Biochemist: What surface of the target does this binder cover?

Structural biologist: A largely hydrophobic patch of helices and an adjoining loop, with a few charged side chains, on a tail assembly chaperone from Thermoactinomycetaceae. All the structures and binding effects here come from computation rather than measurement.

Biochemist: The target's sequence is: MIIGPILRPYFFFKMGGFNMLKITLRLNGETKTYTQDFISGYLFRKALLISDKREKFLKKVMDSETGATLEEQEELLDELYHFITEVFGNQFTVEEYERGTDARRVVDQSWEIVYRIISQVTGPLQELNVGNPTQKKKPHRKKS

The starting minibinder, 77 residues long, is: DEELRAQLLAAMFLPSDLERLADKGYSNLSKFDPNDPDVTIEPLQPVEKGGFTFTFYKVKKGDRTFYPFKVTRTPAQ

The two are predicted to dock like this:
């Protein structure tokens, strides 16, 4: 029986291993930062549900002849964005989230939050989830 | 807007998904027979995301419209 890996996830989880979630919106010439440092069972359950919907959506797109429709895409995005507003306590609307977030980042940021919620809660149940995630804030790729 | 739809769809894929699809040369365009008189296939402008390229197609089959795609690695240069 191996002991060490199990103890590390519990220690991380107990020491406030839930990293603070944070987003920044730029609205009406102002910048506001929103944080969440408590992941309720409600938020975890909804993160799992929307993650499952994403997987089913992608599987449908890849495996069936139907492909993606605009309606299916918009439906998933609306649900995703509503979830983000719930994560931050409904302090902003979906419209404010979309208008206040960099267009190149809004969808990716939203999925990053979903999967951070899942991984922070399930980390103690996995053998190793405490490594520093590579955030890849990005390679400085200069054009030549 | 068909380009926006393609970008939104591409954004649903995580980087690990894109790696698997590109490594296998994923394409679901082959589900449509270009010789079928009920089928028309029109390429759309490619979408790039994180070193990968999505090439989407607008396919009409009867009264239905579909958007199959291919995923490839974007050349680094």
């Amino acid at each position: 029986m191996i002991i060490g890996p199990i103890l590390r996830p519990y220690f991380f989880f107990k020491m406030g291993g839930f990293n603070m979630l944070k987003i920044t919106l730029r609205l009406n010439g102002e910048t506001k930062t929103y944080t969440q440092d408590f992941i309720s069972g409600y938020l975890f359950r909804k993160a799992l549900l929307i993650s499952d919907k994403r997987e089913k959506f992608l599987k449908k797109v890849m495996d069936s002849e139907t492909g993606a429709t605009l309606e299916e895409q918009e439906e998933l995005l609306d649900e995703l964005y509503h979830f983000i507003t719930e994560v931050f306590g409904n302090q902003f609307t979906v419209e404010e989230y979309e208008r206040g977030t960099d267009a190149r980042r809004v969808v990716d940021q939203s999925w990053e939050i979903v999967y951070r919620i899942i991984s922070q809660v399930t980390g103690p149940l996995q053998e190793l989830n405490v490594g520093n995630p590579t955030q890849k804030k990005k390679p400085h790729r200069k054009k030549s | 807007d068909e380009e926006l739809r393609a970008q939104l769809l591409a954004a649903m894929f995580l980087p690990s998904d894109l790696e698997r699809l590109a490594d296998k040369g994923y394409s679901n365009l082959s589900k449509f027979d270009p010789n079928d008189p009920d089928v028309t296939i029109e390429p759309l402008q490619p979408v790039e995301k994180g070193g990968f390229t999505f090439t989407f197609y607008k396919v009409k089959k009867g009264d239905r419209t579909f958007y199959p795609f291919k995923v490839t690695r974007t050349p680094a240069q």

Each round changes the running best. What happens with binder arginine 5 to asparagine?

Structural biologist: It comes out about level in the prediction, so Arg5 stays. From its loop, the arginine rests against target Leu70, while the shorter asparagine only grazes Leu70 and Gln73. That packing seems to contribute little.

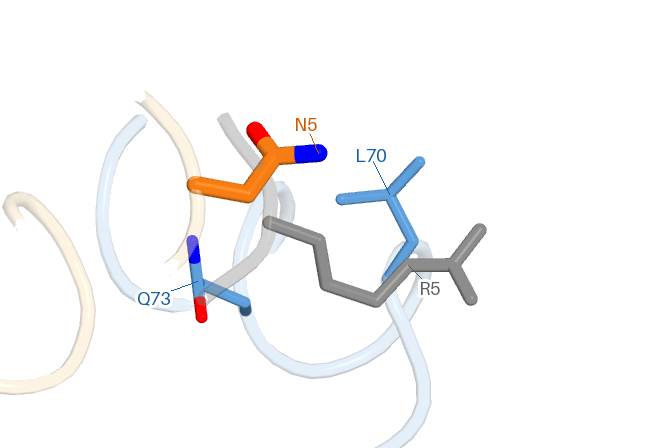
Arginine 5 to asparagine, with the old side chain gray, the new one orange, and target Leu70 and Gln73 blue. Throughout, dashed lines are the polar contacts of just the one model drawn; the text follows the consensus of the predictions, so the two can differ.

Biochemist: What about leucine 8 to isoleucine, in the binder's first helix?

Structural biologist: That comes out ahead in the prediction and becomes the running best. Leucine meets target Leu77, whereas isoleucine also reaches Gln73 and Val107. Its different branching may fit this mostly greasy spot better, although binder Lys31 loses a hydrogen bond to the backbone of target Asp63.

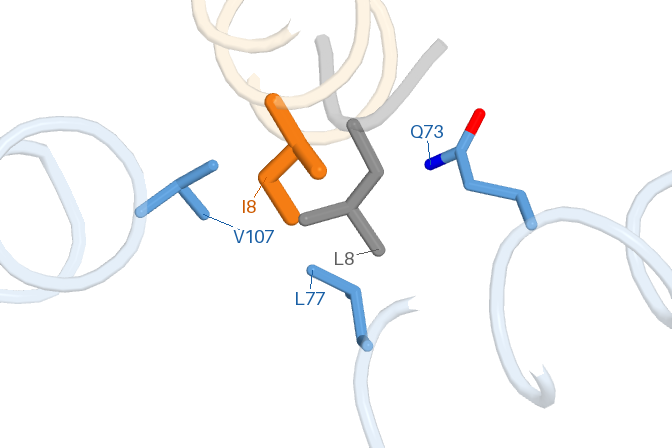
Leucine 8 to isoleucine, with target Gln73, Leu77 and Val107.

Biochemist: And glycine 50 to aspartate, in a binder loop?

Structural biologist: The prediction puts it behind, so Gly50 remains. Neither residue has a lasting contact with the target, so contacts don't explain this. The loop may need glycine's backbone freedom.

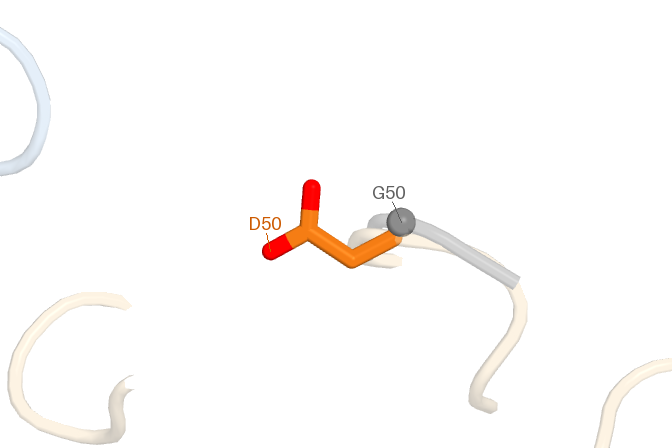
Glycine 50 to aspartate, with no target residue near enough to draw.

Biochemist: How does phenylalanine 69 to histidine fare, in the binder's fifth strand?

Structural biologist: It comes out far behind in the prediction and is dropped. Phenylalanine lies against target Val61, but histidine only brushes Met62, and binder Arg5 loses target Leu70. A smaller, polar ring probably suits this hydrophobic surface poorly.

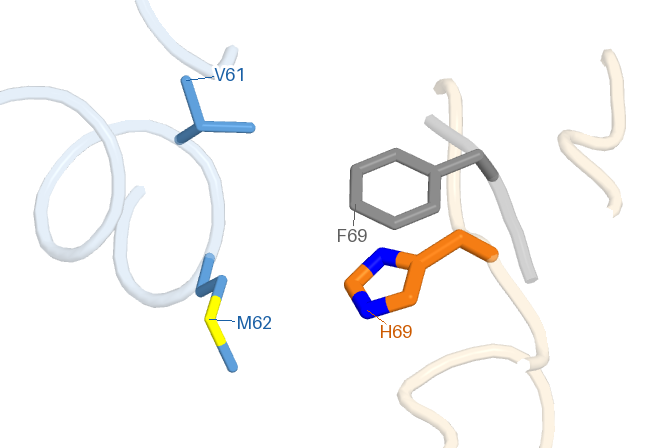
Phenylalanine 69 to histidine, beside target Val61 and Met62.

Biochemist: What about leucine 14 to tyrosine, in the loop after the binder's first helix?

Structural biologist: The two are roughly even in the prediction, and Leu14 stays. Both contact target Arg54 and Tyr115. Tyrosine adds packing against target Trp111 and a hydrogen bond to its backbone, while binder Arg5 gains hydrogen bonds to target Gln73 and the Ala68 backbone. The extra contacts bring no clear predicted benefit.

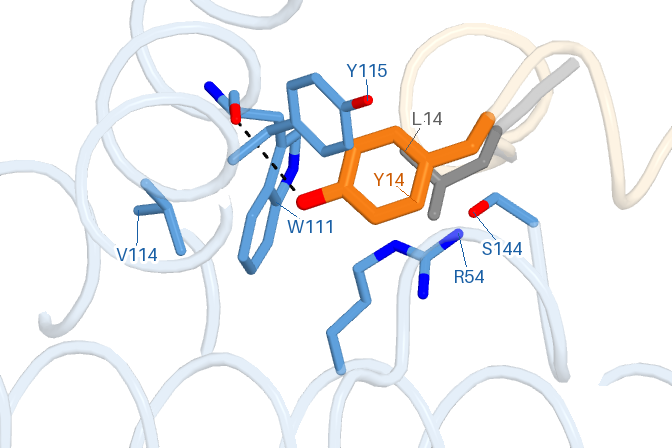
Leucine 14 to tyrosine, with target Arg54, Trp111 and Tyr115.

Biochemist: And next door, binder phenylalanine 13 to leucine?

Structural biologist: That falls far behind in the prediction, so Phe13 is kept. Its ring sits against target Leu58. The leucine variant cannot be placed reliably on the target, so its contacts are unknown, but the broad aromatic side chain may help seat the binder.

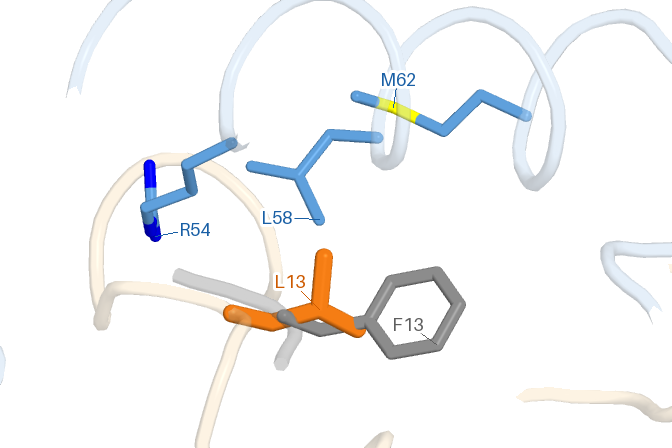
Phenylalanine 13 to leucine, with target Arg54, Leu58 and Met62.

Biochemist: What does aspartate 17 to glutamate do, in the binder's second helix?

Structural biologist: It comes out ahead in the prediction and is carried forward. Both acids form a salt bridge with target Arg54. The contacts show no difference, though glutamate's extra methylene may let the charges meet more comfortably.

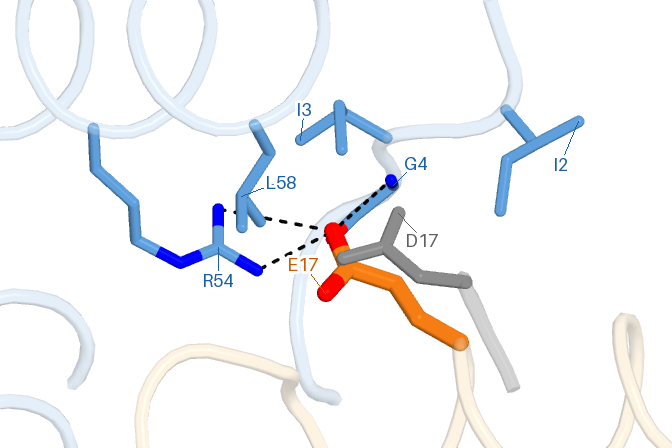
Aspartate 17 to glutamate, with target Ile3, Gly4 and Arg54.

Biochemist: This round pairs alanine 6 to proline with phenylalanine 54 to leucine. How does the binder fare?

Structural biologist: The prediction puts the pair ahead, and both join the running best. Binder position 6, in the first helix, and position 54, in the third strand, make no persistent target contact before or after. The effect may come through the binder's own fold, as proline often suits the start of a helix, but neither change can be credited alone.

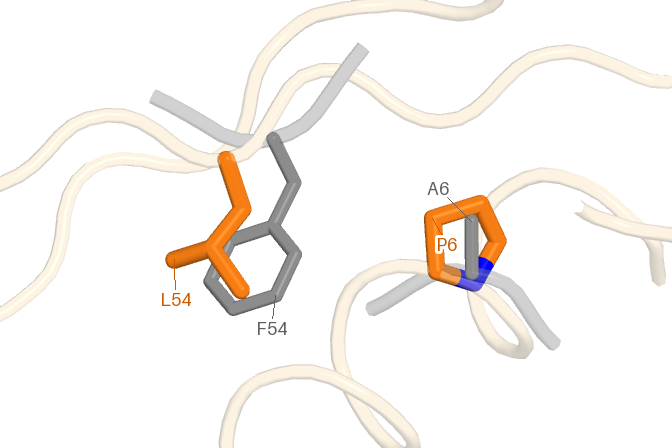
Alanine 6 to proline and phenylalanine 54 to leucine, with no target residue close enough to show.

Biochemist: What about leucine 21 to isoleucine, in the binder's second helix, with asparagine 28 to leucine in the following loop?

Structural biologist: Together they come out far behind in the prediction, and neither is kept. Both new side chains press against target Met62, which binder Leu21 only skims. However, leucine cannot replace the hydrogen bond from binder Asn28 to that methionine's backbone. This loss is a plausible cause, though the round doesn't separate the changes.

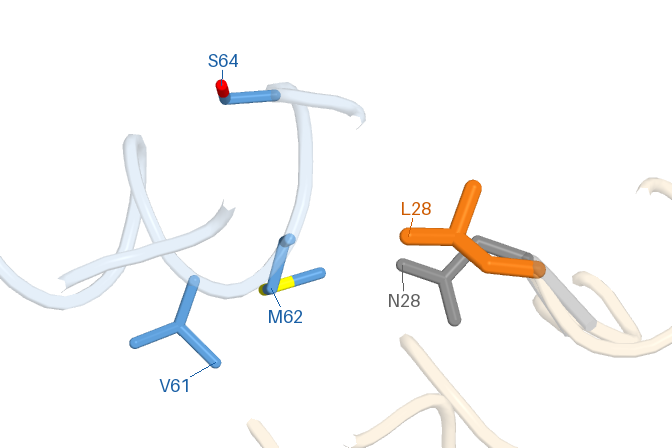
Asparagine 28 to leucine, with target Val61, Met62 and Ser64.

Biochemist: And binder arginine 5 to glutamate?

Structural biologist: Glutamate comes out ahead in the prediction, giving a new running best. It gives up arginine's contact with target Leu70 and finds no stable partner, and binder Ile8 loses target Leu77. Elsewhere, binder Phe13 and Glu17 gain packing against target Ile3, and Glu17 hydrogen-bonds to the backbone of target Gly4. The benefit may be indirect, through engagement of the target's N-terminal segment.

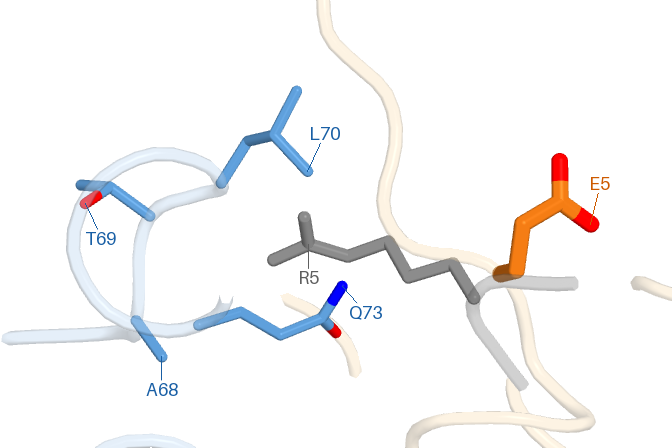
Arginine 5 to glutamate, with target Ala68, Thr69, Leu70 and Gln73.

Biochemist: How about binder phenylalanine 69 to leucine?

Structural biologist: In the prediction it lands far behind, so Phe69 stays. The ring now spans target Val61 and Met62, while leucine reaches only Met62. Binder Phe13 gains that methionine too, but the new contacts with target Ile3 and Gly4 disappear. Hydrophobicity alone seems insufficient here.

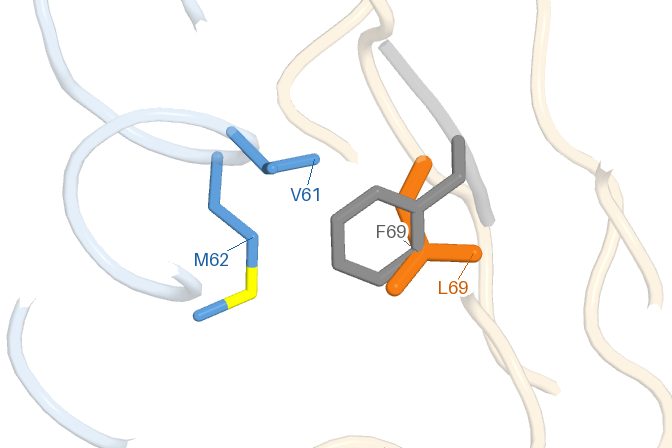
Phenylalanine 69 to leucine, beside target Val61 and Met62.

Biochemist: And phenylalanine 69 to tyrosine?

Structural biologist: It also comes out far behind in the prediction and is set aside. Tyrosine keeps target Met62 but loses Val61, and the same Ile3 and Gly4 contacts go. All three replacements lose Val61, suggesting that this site favors a full-sized, nonpolar ring without a hydroxyl.

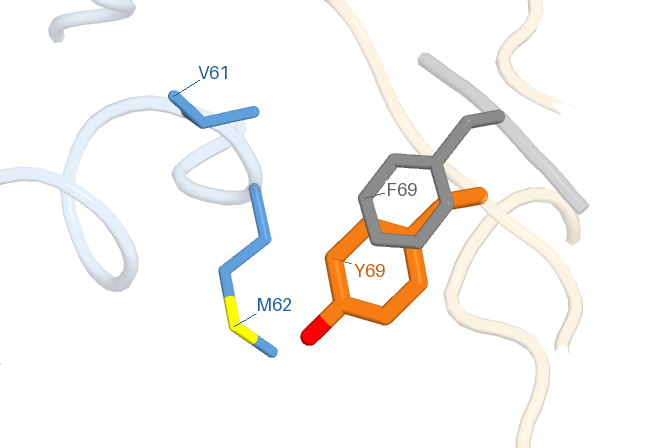
Phenylalanine 69 to tyrosine, beside target Val61 and Met62.

Biochemist: What happens with binder glutamate 17 to lysine?

Structural biologist: The prediction places it far behind, and Glu17 remains. Lysine forms a salt bridge with target Glu55 and touches Leu58, but abandons Arg54, Ile3 and Gly4. Binder Glu2, Phe13 and Arg20 also lose their contacts with target Leu70, Ile3 and the Ile2 backbone, respectively. Salt bridges are apparently not interchangeable, and an acid facing target Arg54 may position the surrounding interface.

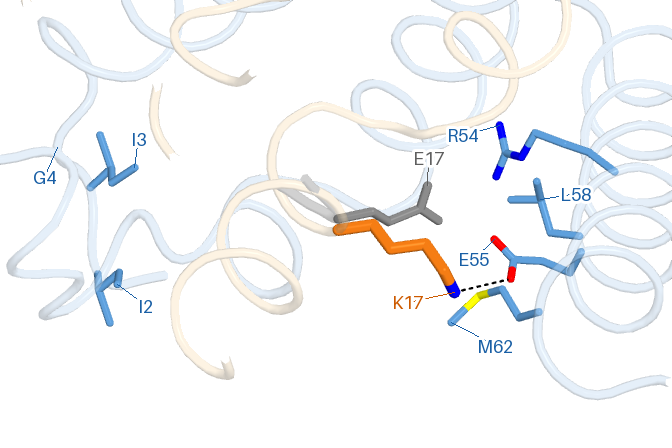
Glutamate 17 to lysine, with target Ile3, Gly4, Arg54, Glu55 and Leu58.

Biochemist: And binder leucine 14 to glutamate?

Structural biologist: That comes out far behind in the prediction, leaving Leu14 in place. Glutamate keeps target Arg54 and Tyr115, even adding a salt bridge to the arginine, but loses Pro5. Binder Ile8 regains target Leu77, while binder Phe13 and Lys24 lose target Ile3 and Ile2. Since tyrosine is tolerated here, the likely cost is partly burying a charge.

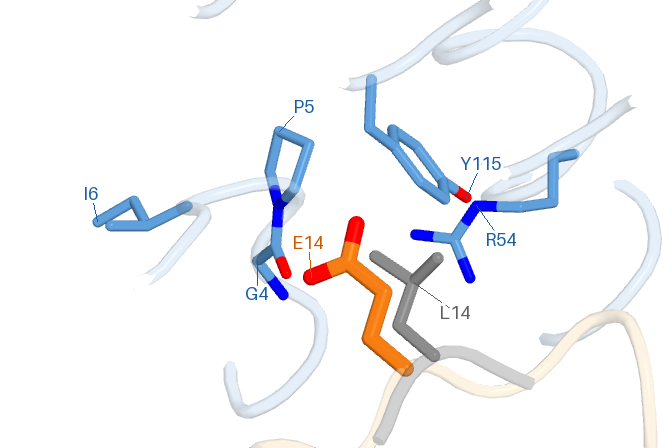
Leucine 14 to glutamate, with target Pro5, Arg54 and Tyr115.

Biochemist: What about phenylalanine 66 to methionine, in the binder's fourth strand?

Structural biologist: Methionine comes out behind in the prediction and isn't kept. The ring lies along the target loop from Ser64 through Gly67, whereas methionine meets only Glu65. Binder Phe13 and Glu17 also lose target Ile3, and the bond from Glu17 to target Gly4 goes. A flat ring probably covers the loop better than a flexible chain.

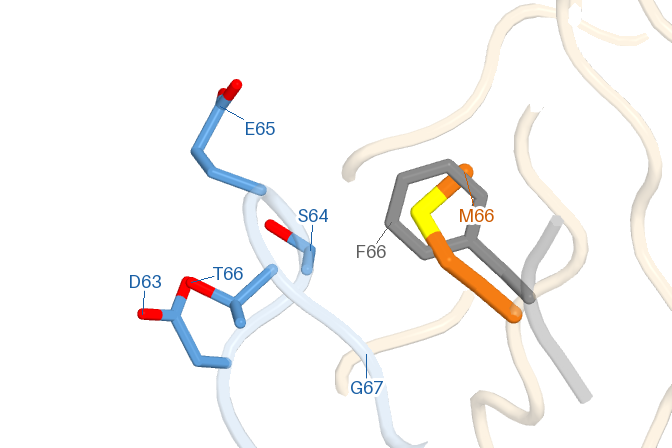
Phenylalanine 66 to methionine, with target Asp63 through Gly67.

Biochemist: And binder leucine 14 to phenylalanine together with phenylalanine 66 to valine?

Structural biologist: The pair falls far behind in the prediction, so the running best stands. Binder Phe14 keeps target Arg54 and Tyr115 but loses Pro5, and binder Val66 reaches only target Ser64. Binder Met12 and Lys31 lose target Leu77 and Ser64, despite gains elsewhere at target Val107, Asp108 and Tyr115. Poorer loop coverage would fit the methionine result, but either change could be responsible.

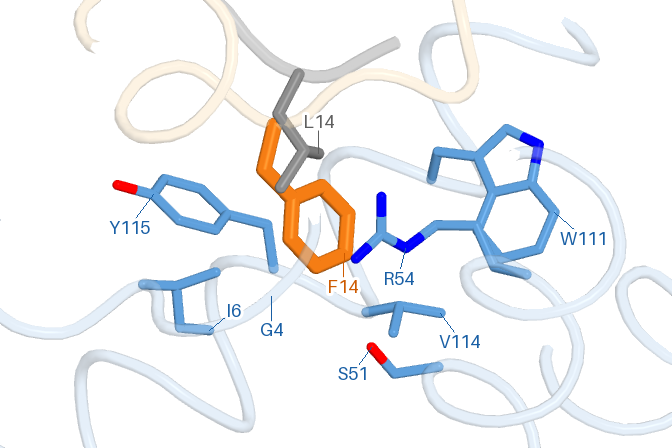
Leucine 14 to phenylalanine, with target Arg54, Trp111 and Tyr115.

Biochemist: How does leucine 4 to glutamate fare, in the binder's opening loop?

Structural biologist: It comes out far behind in the prediction, and Leu4 stays. Leucine nestles against target Leu70 and Gln73, while glutamate holds no steady contact. Binder Tyr26 gains a hydrogen bond to the backbone of target Met62, but binder Glu2 and Phe13 lose target Leu70 and Ile3, and binder Glu17 loses its bond to target Gly4. Leucine probably anchors this end in a way a charged side chain cannot.

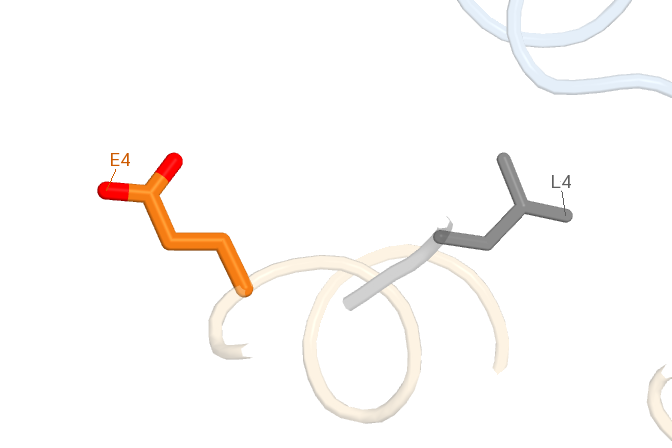
Leucine 4 to glutamate, with the old binder overlaid on the new pose and no target residue near enough to draw.

Biochemist: Which design is best overall?

Structural biologist: The one carrying Glu5, Pro6, Ile8, Glu17 and Leu54. It comes out far ahead of the start in the prediction, with a confidently modelled interface. Its sequence is: DEELEPQILAAMFLPSELERLADKGYSNLSKFDPNDPDVTIEPLQPVEKGGFTLTFYKVKKGDRTFYPFKVTRTPAQ

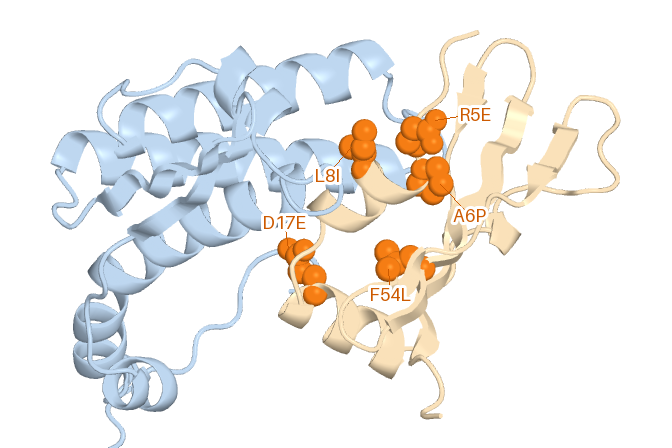
The final complex, with the target pale blue, the binder pale orange and side chains that differ from the start as orange spheres.

Biochemist: So what does this target want from a binder?

Structural biologist: The predictions favor well-fitted hydrophobic side chains: binder Leu4 against target Leu70 and Gln73, binder Ile8 beside that glutamine, and an uncharged leucine or tyrosine at binder position 14 against target Arg54 and Tyr115. They favor phenylalanine at binder positions 13, 66 and 69, covering target Leu58, the Ser64 loop, and Val61 with Met62, respectively. Binder Met12 sits centrally among target Phe57, Leu76, Leu77 and Trp111, though no round tests it.

Among polar groups, they favor glutamate at binder position 17, linking target Arg54 to the N-terminal segment, and glutamate at position 5, seemingly for indirect reasons. The hydrogen bond from binder Asn28 may also be worth preserving. They disfavor a positive charge at binder position 17, acids at 4, 14 or 50, and every replacement tried for those three phenylalanines.